Design review of a minibinder against an Empedobacter T9SS protein

The starting design was a helical minibinder of 94 residues, set against the strands and adjoining loops of a T9SS type B sorting domain-containing protein from Empedobacter. All structures and binding effects described here were computed, not measured.

Target sequence: MSKFLTAYPNAVIEIYDRFEKNVKTITQADQFIWDGRIRGKSVPTDNYWYVIKLNDEQTKSGSILIKIR

Starting binder: SELDELKEELKYMIKVAIKKFGGDEEIKKEFEKLAKEVEEVDDIASFIQLVLTFLLMGRVYIKNENYDDLEDAEAFMKVFEELLDKVEEFLKKQ

Helix 3 formed the middle of the interface, with binder I48, L52, L55, L56, M57 and V60 against a hydrophobic surface that included target L5, F32, W34, I52 and I64. On one flank, binder D24 and E26 made salt bridges with target K67. On the other, binder E88 in helix 4 hydrogen bonded to target T6.

Trial 1 combined Q49F and R59Y in helix 3. Q49 had lain against target I52, L54 and K60 and hydrogen bonded to the backbone of I52 and Q58, while binder R59 had touched target I33. With both applied, predicted binding went up. F49 gave up the hydrogen bonds but covered target I52, L54 and Q58 through K60. Binder Y59 spread over target I33, W34 and D35, and binder N64 gained contacts with target D35 and I68. Broader aromatic packing probably helped, though neither mutation was tested alone. This became the working design.

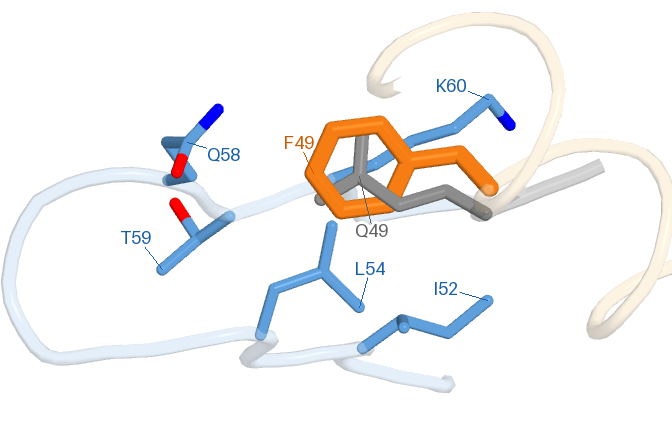
Q49F beside target I52, L54, Q58, T59 and K60, with the old side chain gray, the new one orange and target residues blue. These views use one predicted model apiece and draw its polar contacts as dashes; the text follows the consensus of the predictions, so the two can differ.

Trial 2 made E88N in helix 4, where the glutamate had touched target L5 and hydrogen bonded to T6. Modelled binding stayed about where it was, and the mutation was not kept. The asparagine bonded to the backbone of target F4 and T6, suggesting that a neutral polar group could serve this loop as well as an acid.

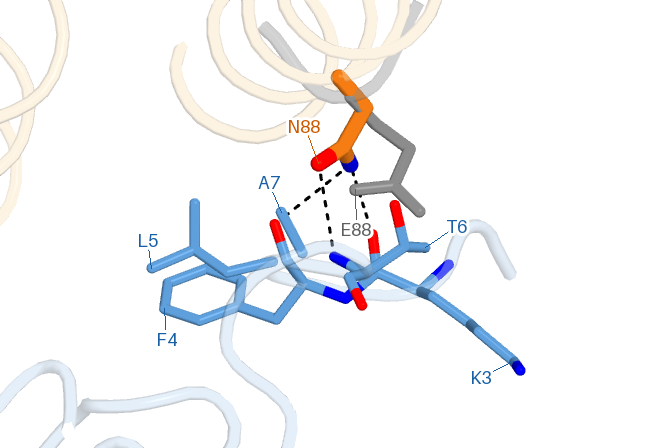
E88N near target F4, L5 and T6.

Trial 3 paired V60L in helix 3 with E88K. V60 had rested on target W34, and binder E88 had engaged target L5 and T6. In this variant the predicted hold was far weaker, and both were discarded. L60 reached target W34, D35 and I66, while binder K88 lost the hydrogen bonds to target T6 and lay against K3. Trading those bonds for a neighbor of like charge may have been costly, or leucine's shape may have fitted poorly; the trial could not separate the two.

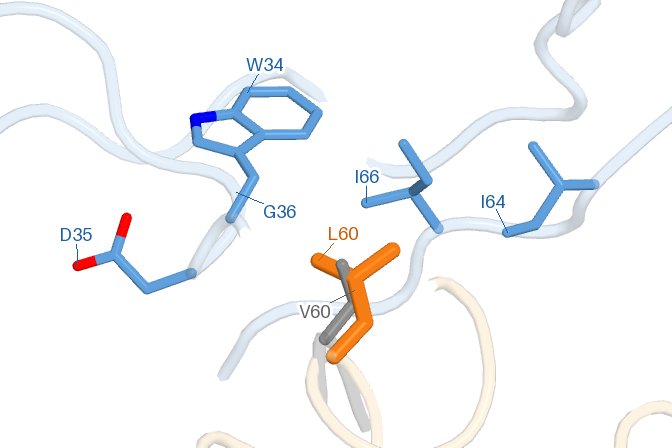
V60L among target W34, D35, G36, I64 and I66.

Trial 4 made I27A in helix 2, shortening a side chain that had touched target K67. The computed verdict was reduced binding, so I27 stayed. Alanine had no lasting contact, and the salt bridge from binder D24 to target K67 disappeared, as did the hydrogen bond from binder Y61 to target L65. Binder N64 picked up target K67, apparently without making up the loss. The isoleucine may have helped organize this whole flank.

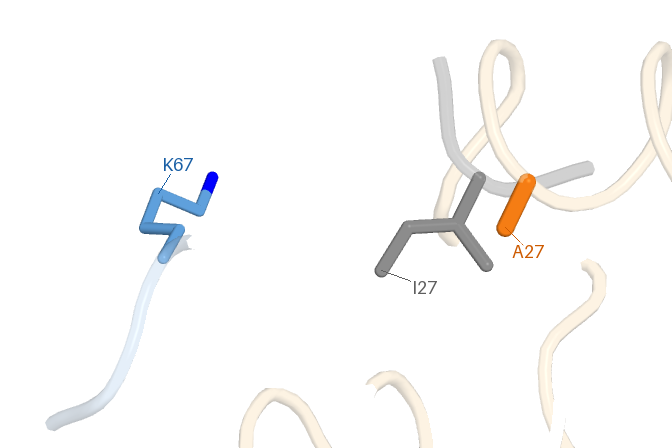
I27A beside target K67.

Trial 5 placed L50H in helix 3, where leucine had only grazed target K60. Following the mutation, predicted binding was essentially unaltered, and the working design stood. Histidine met the lysine more fully, but that contact seemed to add little.

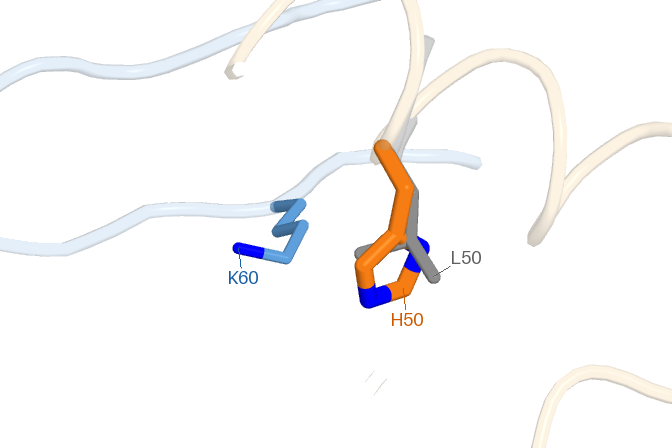
L50H beside target K60.

Trial 6 tried L50M at the same marginal contact with target K60. Expected affinity remained in the same class, and leucine was retained. Methionine also settled against the lysine. With three different side chains faring alike, the position appeared permissive.

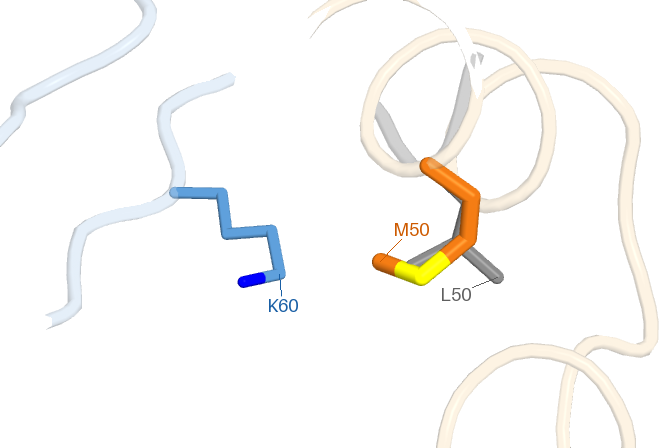
L50M beside target K60.

Trial 7 joined E37G in helix 2 with M77R in helix 4. The glutamate had brushed target K60, and the methionine had touched target I33. With the pair applied, modelled binding stayed roughly flat, and neither was adopted. Glycine made no stable contact, while arginine still lay against target I33, probably using its aliphatic stem much as methionine had.

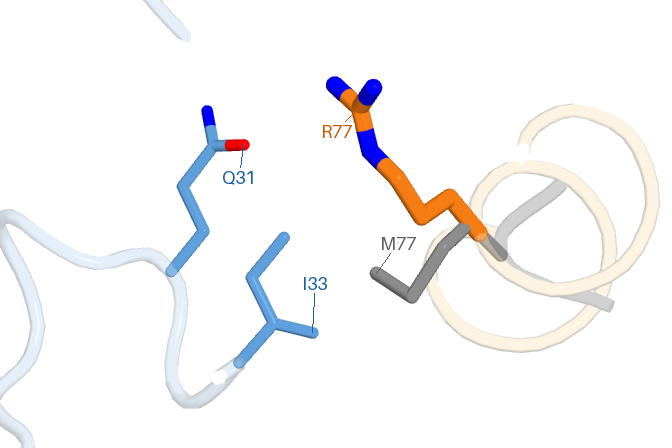
M77R near target Q31 and I33.

Trial 8 introduced A45S and L55S in helix 3. The alanine had skimmed target Y8, L54 and Q58, and the leucine had rested against target F32 and I33. Predicted binding hardly moved, and the pair was set aside. S45 remained peripheral, while binder S55 hydrogen bonded to the backbone of target F32. Binder F80 gained contact with target F32 and I33, which may have covered for the missing leucine.

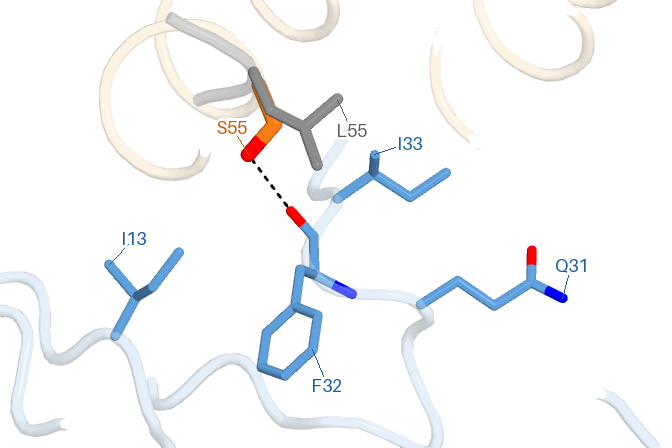
L55S among target I13, Q31, F32 and I33.

Trial 9 made F49Y, adding a hydroxyl to the ring that covered target I52, L54 and Q58 through K60. The variant's computed hold was about the same, and F49 remained. Tyrosine kept most of those contacts and bonded to the backbone of target T59. The new bond may only have repaid the cost of taking the hydroxyl out of water.

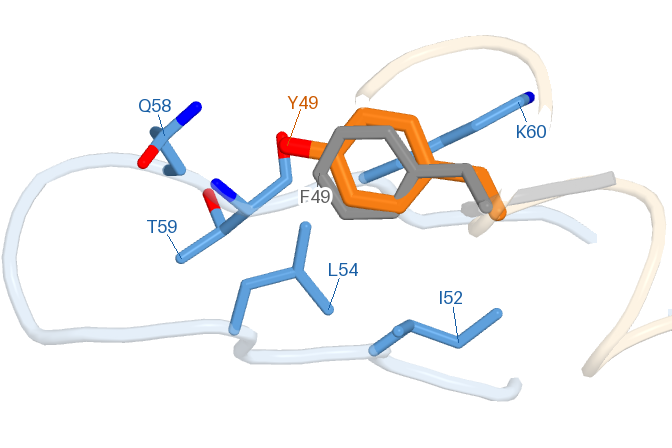
F49Y against target I52, L54, Q58, T59 and K60.

Trial 10 combined E26D in helix 2 with Y59L. The glutamate had touched target L65 and paired with K67, and the tyrosine had covered target I33 through D35. The predicted verdict was reduced binding, and both were dropped. Aspartate preserved the glutamate's contacts, but leucine only grazed target I26, F32 and W34, and helix 3 lost contacts with target L5 and Y50. Loss of the ring was a plausible cause, although it was not isolated.

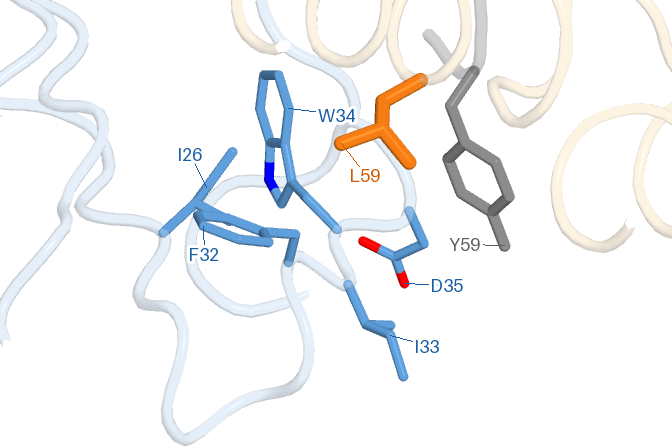
Y59L near target I26, F32, I33, W34 and D35.

Trial 11 made Y61W and N64Y toward the end of helix 3. Y61 had hydrogen bonded to the backbone of target L65, while binder N64 had bonded to target D35 and S42 and touched I68. Following these mutations, modelled binding was reduced, and neither was kept. W61 made only glancing contact with target K67, and binder Y64 lay against target S42, I66 and I68. The hydrogen bonds at both positions were gone, and added bulk seemed a poor substitute.

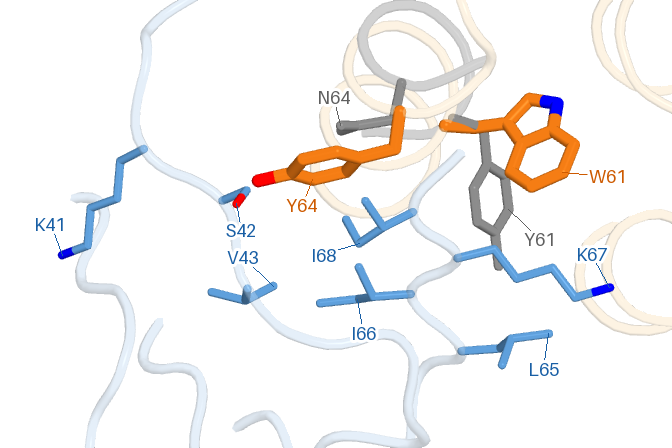
N64Y and Y61W near target S42, L65, I66, K67 and I68.

Trial 12 made V60I, lengthening the side chain that sat on target W34. Expected affinity improved, and the mutation entered the working design. Isoleucine kept target W34 and also reached G36, I66 and I68. It probably filled spare room while preserving valine's branching near the backbone. Leucine lacked that shape, but its pairing with E88K in trial 3 prevented a clean comparison.

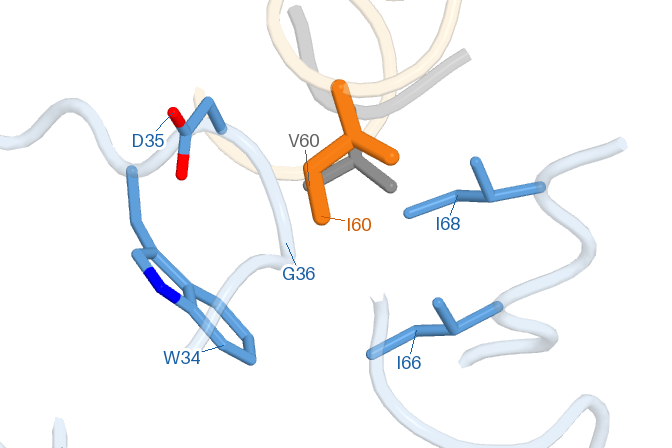
V60I among target W34, D35, G36, I66 and I68.

Trial 13 made L84I in helix 4, where leucine had touched target F4. With this applied, predicted binding stayed about level, and L84 was retained. Isoleucine met the same ring, suggesting that either hydrophobic shape would serve.

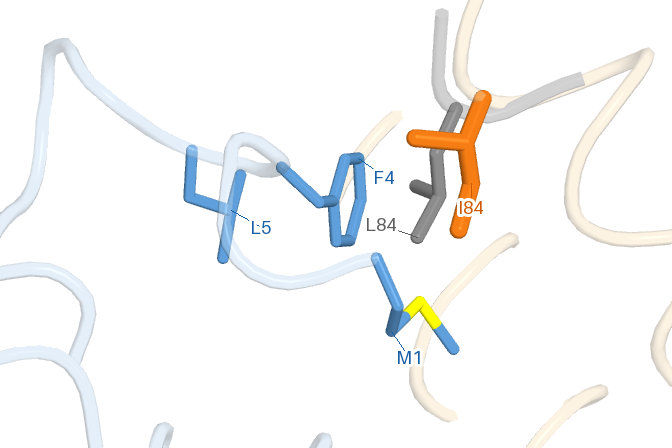
L84I near target M1, F4 and L5.

Trial 14 paired E26R with L91K in helix 4. The glutamate had formed a salt bridge with target K67, and the leucine had lightly touched target L5, A7 and Y8. Computed binding went down sharply, and the pair was rejected. R26 touched target L65 but put positive charge beside K67, which also lost packing from binder D24 and Y61. Binder K91 lay against target A7. Repulsion in place of a salt bridge was the likeliest explanation, though L91K may have contributed.

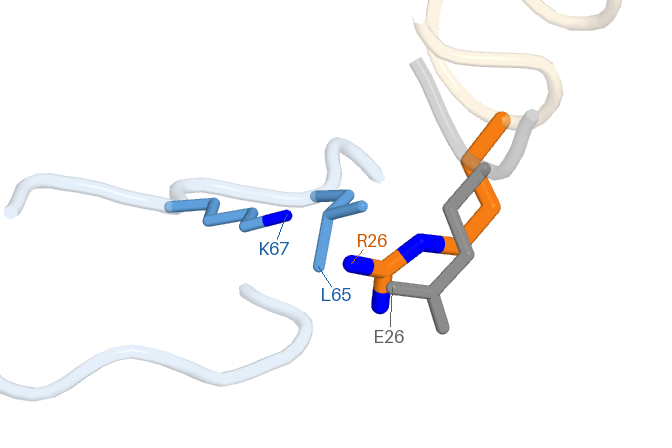
E26R beside target L65 and K67.

Trial 15 repeated E88N, now with binder I60 present. The glutamate had hydrogen bonded to target L5 and T6. The variant's predicted hold was again about unchanged, and E88 stayed. Asparagine bonded to the backbone of target F4 and T6 and to the T6 side chain, supporting the idea that negative charge was dispensable here.

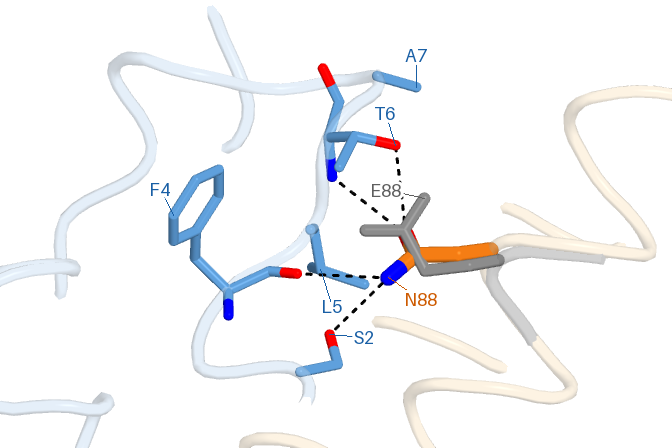
E88N near target S2, F4, L5, T6 and A7.

Trial 16 combined E30W in helix 2 with F49Y. The glutamate had touched target L65 and bonded to its backbone, and the phenylalanine had covered the patch around target I52 and L54. The modelled verdict was much the same binding, so neither was carried forward. Tryptophan bonded to the backbone of target S63, and tyrosine to that of target Q58 and T59. Binder E37 gained a salt bridge with target K60, but binder I60 lost target G36 and I68, so gains and losses may have cancelled.

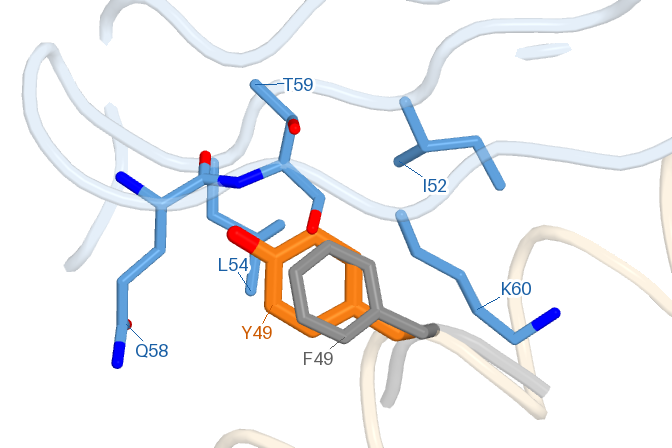
F49Y beside target I52, L54, Q58, T59 and K60.

Trial 17 made I48L and T53A in helix 3. The isoleucine had touched target L5 and L54, and the threonine target Y50. Following both, predicted binding was practically unaltered, and the working design stood. Leucine added target Y8 and alanine still reached target Y50, so the local packing seemed largely preserved.

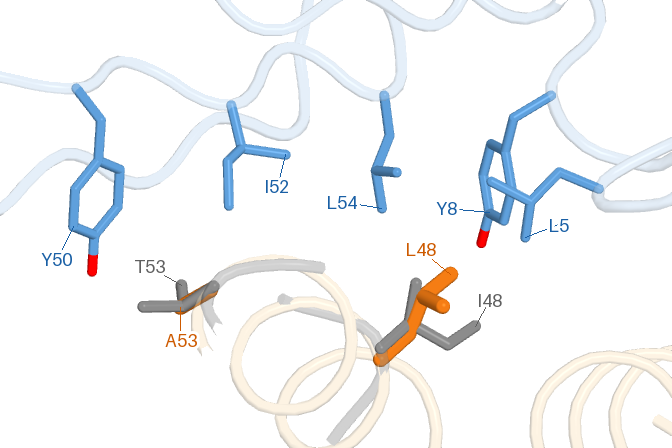
I48L and T53A near target L5, Y8, Y50, I52 and L54.

The best design overall came from trial 12 and carried Q49F, R59Y and V60I. It was predicted to bind far better than the start, with a confidently modelled interface.

Final binder: SELDELKEELKYMIKVAIKKFGGDEEIKKEFEKLAKEVEEVDDIASFIFLVLTFLLMGYIYIKNENYDDLEDAEAFMKVFEELLDKVEEFLKKQ

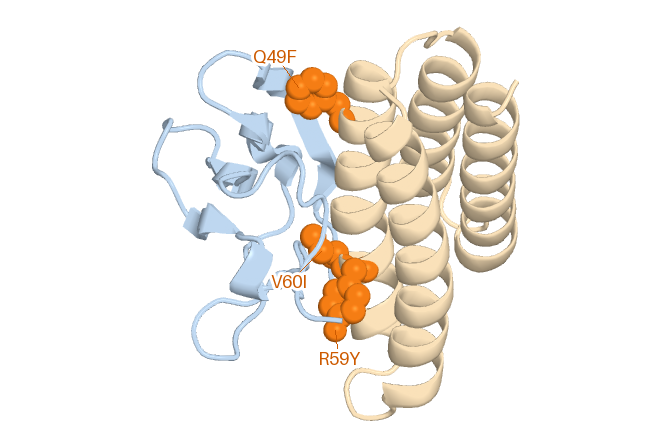
The whole final complex, with the target pale blue, the binder pale orange and side chains that differ from the start as orange spheres.

For this target, the predictions favored a largely hydrophobic helix 3 carrying the interface. Its preferred form had phenylalanine or tyrosine at binder position 49 over target I52 and L54, tyrosine at 59 along target I33 through D35, and isoleucine at 60 between target W34, I66 and I68. Around target K67, they favored acidic binder residues at 24 and 26, supported by I27. They also favored keeping the hydrogen bonds of binder Y61 and N64, and accepted glutamate or asparagine at 88 facing target T6. Binder positions 30, 37, 45, 48, 50, 53, 55, 77 and 84 tolerated the substitutions tried without clear gain.

The predictions argued directly against trimming binder I27 to alanine. On the less certain evidence of paired mutations, they also argued against positive charge at binder 26 or 88, leucine at 59 or 60, and bulkier rings that sacrificed the hydrogen bonds at 61 and 64.